# A minibinder against TATA-box-binding protein

The target is TATA-box-binding protein from Pteriomorphia.

Target sequence: MQLTNVVIQGKVDLQVPLKRLATDLINVRYDPSKFSALIWQHRKAGGNCLVFANGYINCNGACRSFQNGIKRLRRYARLLQKLGYCQSLIGIKLVSASASHKLEGIVRLEKIPFDCCYEPELFPAIMFKREGIHFTLHFSGALIISGIKKPRDLDDIVYPVMLELTFSL

Starting binder sequence: SLKEAEELFEQMKKDAMKIFRELAKLIKKIKDEEERKLRKEQLGKLFFEFAEFMARIESNLAIFKSYEENYKEDQ

Predicted complex (target, then binder):
Amino acid sequence: MQLTNVVIQGKVDLQVPLKRLATDLINVRYDPSKFSALIWQHRKAGGNCLVFANGYINCNGACRSFQNGIKRLRRYARLLQKLGYCQSLIGIKLVSASASHKLEGIVRLEKIPFDCCYEPELFPAIMFKREGIHFTLHFSGALIISGIKKPRDLDDIVYPVMLELTFSL
Amino acid sequence: SLKEAEELFEQMKKDAMKIFRELAKLIKKIKDEEERKLRKEQLGKLFFEFAEFMARIESNLAIFKSYEENYKEDQ
């Protein structure tokens, strides 16, 4: 299973207005007439970081793990700290994640409680939801997962669903 | 506004699903079995690309929803 996007949020005590960041930093875009946040794509930290005037920062991008997503957020916060623009980072949390996977074995459609359209004669894929997490399954076993809100959702929801989909006798 | 974007996104998903269903109905009417199977496979691939796009939009909406909630707490 590959985490295709991991959105981590935190809050810094931002000491300067966003306009100052836009002047001092490279690889940034800031046009408050079009979007209220500063967009920062630091080459070494990677991913994409949104910096809001109230001190919230949101980092997103593909990650090997939730922990690597948290490390990326901390790296952006440390870059701001080294420049004197903040002193602390608090309230780190997962906002949303998406993943892709290829199921091995026979897909068992009879085990899936469908809450959306299911027409196997017309369409070789289904979309269903379990506890707020969206699953898109192609009958070849290709699986797209979105709406992961908590790291524990993997063990509590995602992996159990994947097991149900791939169970063979 | 964020509410407007969320409402538009939900409507877009409904409209897209309607389009997929109509395309599937057209494919079902193809009499040549090999052509019908090919088009069904291609539609399935397109649906997966759409699902990936929807996941990206949902992530961005979650970012903005988080920002709005945090702004209210600072007031």

All structures and effects described here are a model's predictions, and none has been verified by measurement.

## 1. K28→L

K28, in the binder's first helix, had no assignable contacts because the starting design lacked a reliable pose. K28→L was predicted to be binding-neutral. The complex remained undefined with leucine, and the starting design was retained.

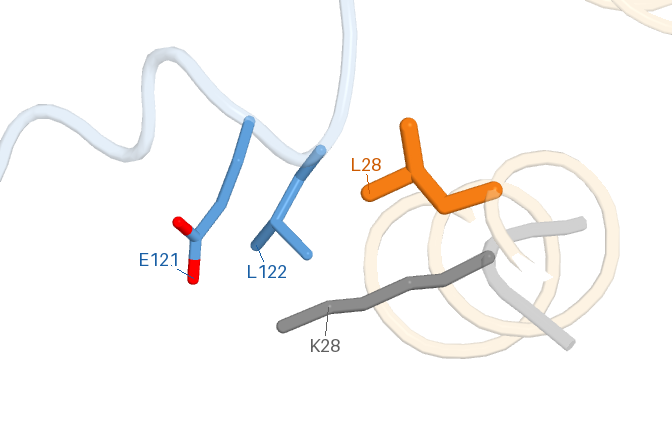
K28→L beside target E121 and L122, with the old side chain gray, the new one orange and target residues blue. Each close-up shows one of several predicted models, with close polar atoms joined by dashes; some don't hold up in repeat predictions, and the text doesn't count them.

## 2. L43→F/Y71→F

Both mutations lay in the second helix, where neither original residue had a defined partner. Predicted binding strength seemed level with that of the starting design, which stayed in place. With the binder still unsettled, little could be learned about either position.

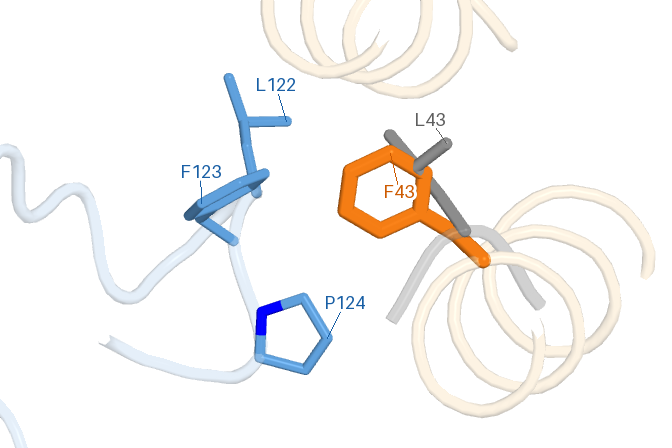
L43→F near target L122, F123 and P124.

## 3. S59→N/Y67→Q

S59 and Y67, likewise without defined partners, gave way to amides in the second helix. The predicted consequence for complex formation was a large gain, and this variant became the best design so far.

A pose emerged in which N59 hydrogen-bonded to target S96 and Q67 lay against target F52. Asparagine may have reached farther than serine, or glutamine fitted where tyrosine was too bulky; their contributions were not separated.

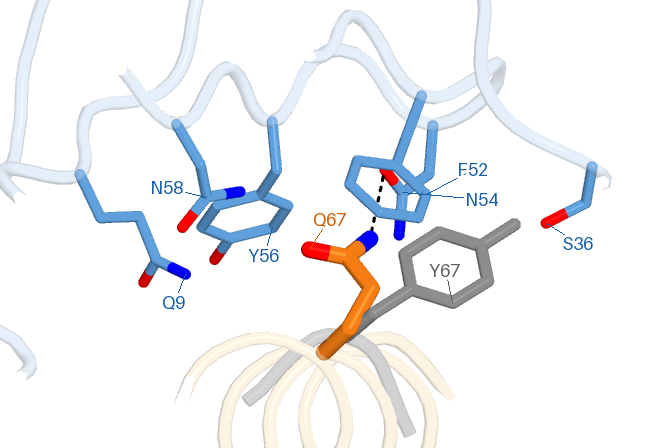
Y67→Q with target F52 and neighbors including Y56 and N58.

## 4. E58→K

E58, in the second helix, formed a hydrogen bond with target S146. With lysine there, binding was expected to decrease relative to the best design so far, and the mutation was dropped.

K58 bonded to target H134 instead, while binder M54 lost its packing on target M127. Lysine cannot accept a hydrogen bond as glutamate does, and its new partner apparently did not make up for S146.

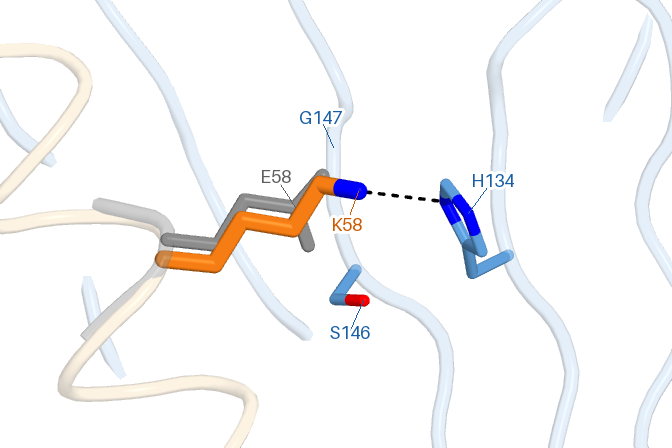
E58→K among target H134, S146 and G147.

## 5. F48→Y/N70→K

In the second helix, F48 rested on target A142, L143 and I144, while N70 hydrogen-bonded to target Q9 and packed against Y56. For F48→Y/N70→K, predicted binding was lower, and neither mutation was kept.

Y48 exchanged target L143 for H138. K70 retained Y56 but lost the Q9 bond and brought a positive charge close to target K93. Repulsion and the missing bond were plausible causes, although the tyrosine may have contributed.

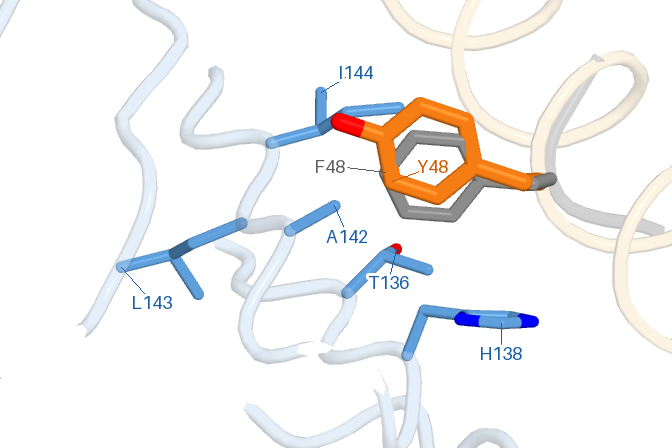
F48→Y with target H138, A142, L143 and I144.

## 6. A24→Y/E58→H

A24, in the first helix, touched target L122, and E58 still bonded to target S146. Engineered into the best design so far, A24→Y/E58→H tightened modelled binding, and both mutations were carried forward.

Y24 spread across the target loop of L122, F123 and P124. H58 preserved the S146 bond and packed against both S146 and H134. Binder K13 and M17 gained contact with target M127, and K13 bonded to H134, although binder M54 and I63 lost packing. Either ring could have helped by covering more surface.

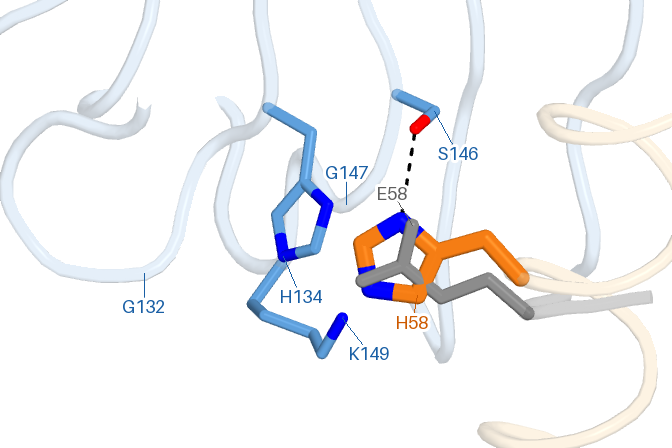
E58→H beside target H134, S146 and K149.

## 7. Y24→G/N59→T

Y24 covered the target's L122 loop, and N59 now hydrogen-bonded to both target S96 and S98. For this binder, Y24→G/N59→T was predicted to hinder binding, so it was set aside.

G24 only grazed L122, and T59 made no more than glancing contact with target N5, V7 and S96. Binder K13, F20 and F50 also lost packing, though F48 gained target T136. Both replacements probably reached too short a distance, and glycine may also have destabilized the helix.

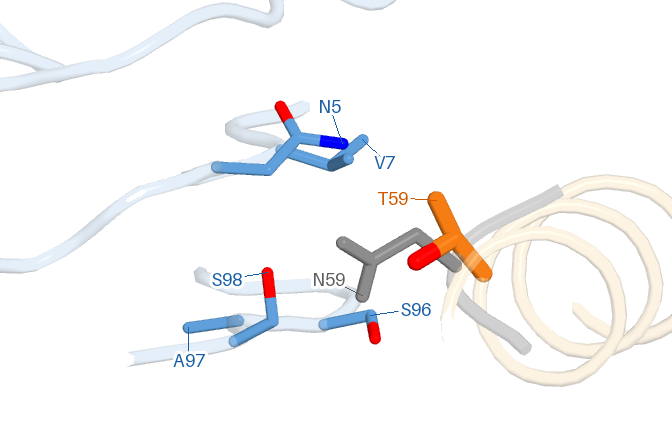
N59→T facing target N5, V7, S96 and S98.

## 8. A51→S/N70→M

A51, in the second helix, packed on target T136, and N70 engaged target Q9 and Y56. Predicted binding strength seemed far lower than for the best design so far, and the variant was discarded.

S51 merely brushed target M127, T136 and I144. M70 lay against Q9 and Y56 without a hydrogen bond, and binder I63 regained target N58. A hydroxyl in largely nonpolar surroundings, the loss of the amide, or both could account for the decline.

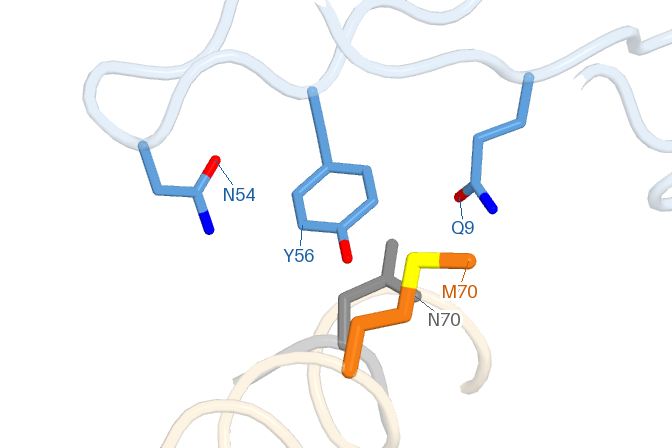
N70→M near target Q9, N54 and Y56.

## 9. L43→F/Q67→K

L43 rested against target F123, and Q67 against target F52. The computed consequence for complex formation was a large loss, and both original residues stayed.

The binder no longer had a dependable pose, so no new contacts could explain the result. Crowding at 43 or charge at 67 was conceivable. The earlier L43→F variant could not settle the matter, having had no pose to lose.

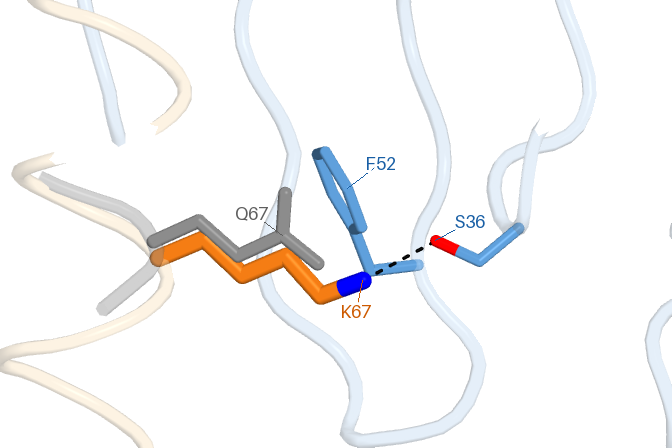
Q67→K with target S36 and F52.

## 10. F47→I/A51→F

F47, in the second helix, lay across target F123, A125, M127 and T136, with A51 one turn away on T136. With F47→I/A51→F, binding was expected to decrease sharply, and the pair was rejected.

I47 held no lasting contact. F51 reached M127 and T136, but binder L43 and F50 lost their packing on F123 and M127, respectively. Moving the ring one turn along apparently left the hydrophobic patch poorly covered, and the extra bulk at 51 may have displaced neighboring side chains.

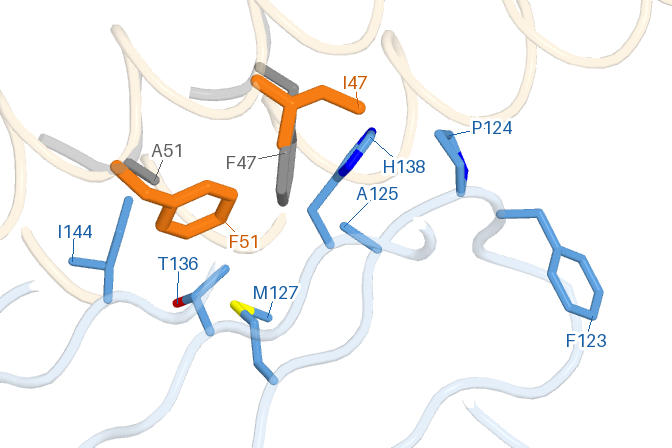
F47→I/A51→F over target F123, A125, M127 and T136.

## 11. F20→V/R21→Y

In the first helix, F20 packed against target F123 and R21 against target L122. For this pair of mutations, modelled binding was lower, and the best design so far was unchanged.

V20 still touched F123, whereas Y21 only skimmed target E119 and L122. Binder Y24 gained a hydrogen bond to the L122 backbone, and F48 met target T136. These additions perhaps failed to offset a smaller hydrophobic surface at 20 or poorer packing at 21.

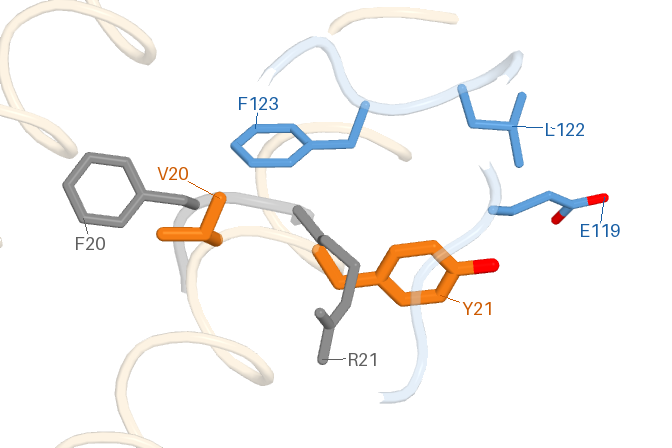
F20→V/R21→Y beside target E119, L122 and F123.

## 12. M17→A

M17, in the first helix, packed on target M127. Introduced alone, M17→A greatly loosened predicted binding, and methionine was retained.

Alanine made no persistent contact with the target. The long, flexible methionine probably filled space over the hydrophobic patch that a methyl group left empty.

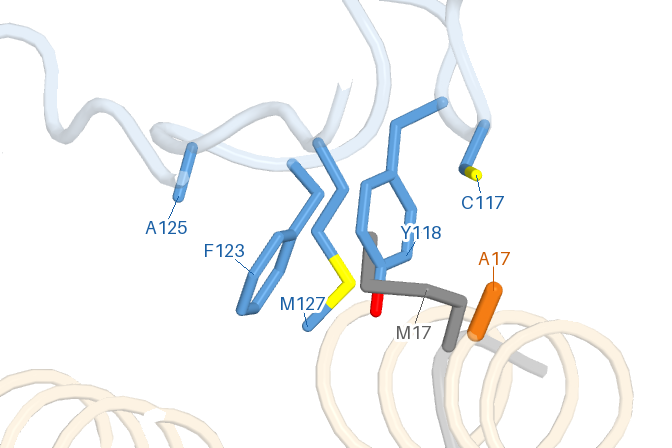
M17→A with target F123, A125 and M127.

## 13. E52→F

Binder E52, in the second helix, made only marginal contact with target I144. E52→F was predicted to help binding, and the variant became the best design so far.

The new ring packed against target S100 and I144. It likely buried nonpolar strand surface that a charged carboxylate suited poorly, and here the gain belonged to a single mutation.

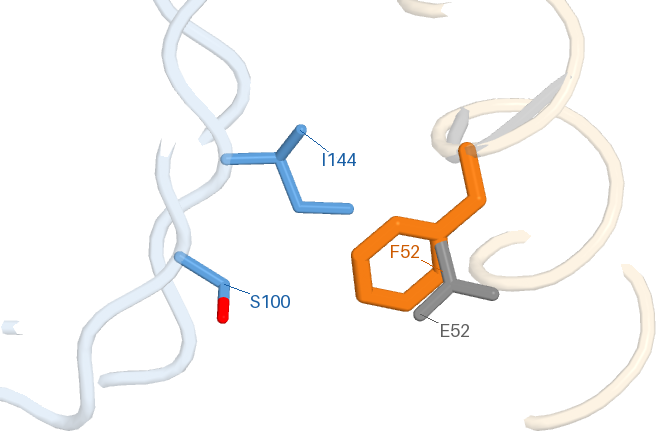
Binder E52→F next to target S100 and I144.

## 14. G44→N/S66→N

In the second helix, G44 had no consistent partner, while S66 hydrogen-bonded to target Q9. Modelled binding strength seemed far lower than for the best design so far, and neither asparagine was adopted.

N44 bonded to target H138, and N66 bonded to target Q9 and K93 while touching V95. Elsewhere, binder E10 lost its salt bridge with target K129, Y24 left target L122, and R21 moved from L122 to F123. The larger side chains may have gained local bonds at the cost of shifting the first helix.

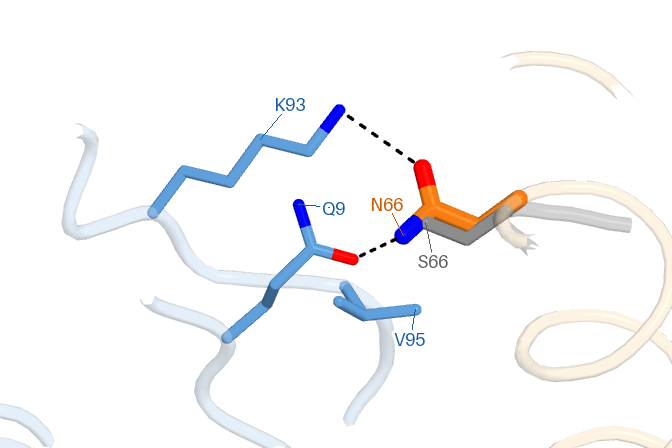
S66→N among target Q9, K93 and V95.

## 15. N70→Q

N70 hydrogen-bonded to target Q9 and packed against Y56. With an amide one methylene longer, the predicted consequence was a large loss, so asparagine stayed.

Q70 still packed on Y56 but directed its hydrogen bond there too, abandoning Q9. Lysine and methionine had also forfeited the Q9 bond, which suggested that this position needed both the amide and asparagine's particular length.

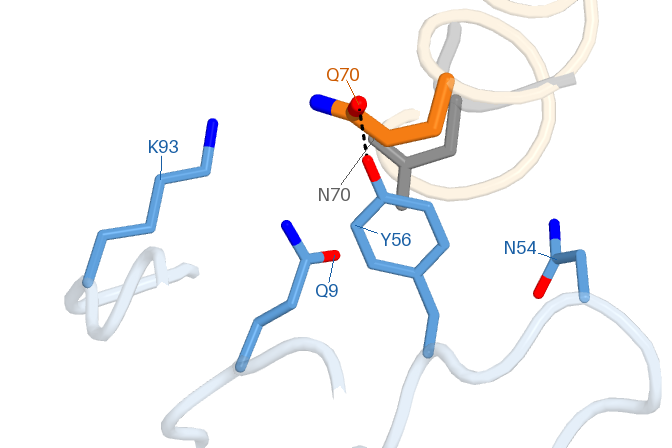
N70→Q with target Q9, Y56 and K93.

## 16. R21→Q/Y71→L

R21 lay against target L122, and Y71, near the end of the second helix, against target N54. Binding was expected to stay level with the best design so far, which was kept.

Q21 maintained the L122 packing, while L71 scarcely reached N54. Unless opposing effects cancelled, neither the charge at 21 nor the ring at 71 contributed much.

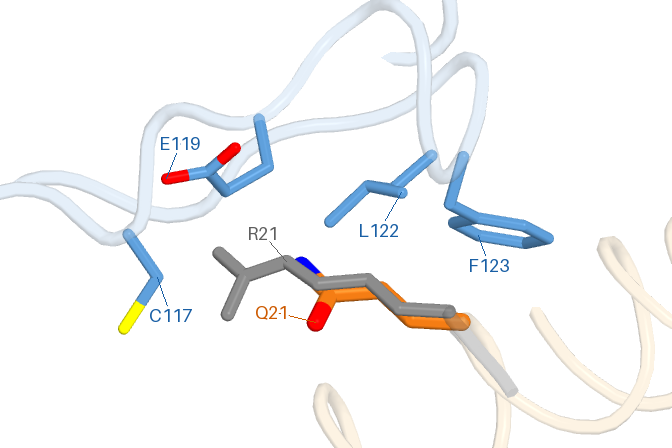
R21→Q near target E119, L122 and F123.

## The resulting design

The best design overall was variant 13, carrying A24→Y/E52→F/E58→H/S59→N/Y67→Q. It had a confidently modelled interface and far better predicted binding than the start.

Final binder sequence: SLKEAEELFEQMKKDAMKIFRELYKLIKKIKDEEERKLRKEQLGKLFFEFAFFMARIHNNLAIFKSQEENYKEDQ

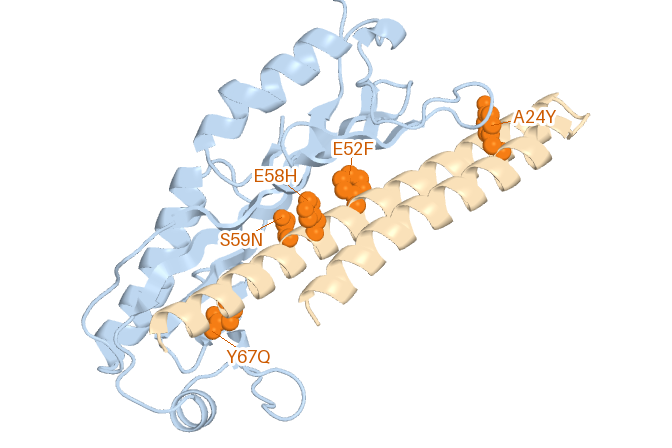
The final complex, with the target pale blue, the binder pale orange and side chains that differ from the start as orange spheres.

## What the predictions favored

The predictions favored broad hydrophobic coverage of the target's L122–P124 loop and adjoining strands. Single mutations supported a long nonpolar residue at binder 17, against target M127, and a ring at binder 52, against I144. Paired mutations were consistent with aromatics at binder 20, 24 and 47 and a small alanine at 51.

Polar positions appeared to demand exact reach. The favored arrangement placed binder N70 and S66 at target Q9, N59 at S96 and S98, H58 at S146, and Q67 against target F52. Binder E10 and D74 added salt bridges to target K129 and K11, though neither was mutated.

The predictions argued against trimming the hydrophobic contacts, lengthening N70, or placing lysine at 58, and less certainly against lysine at 67 or 70. New hydrogen bonds did not assure a predicted gain when established contacts were lost.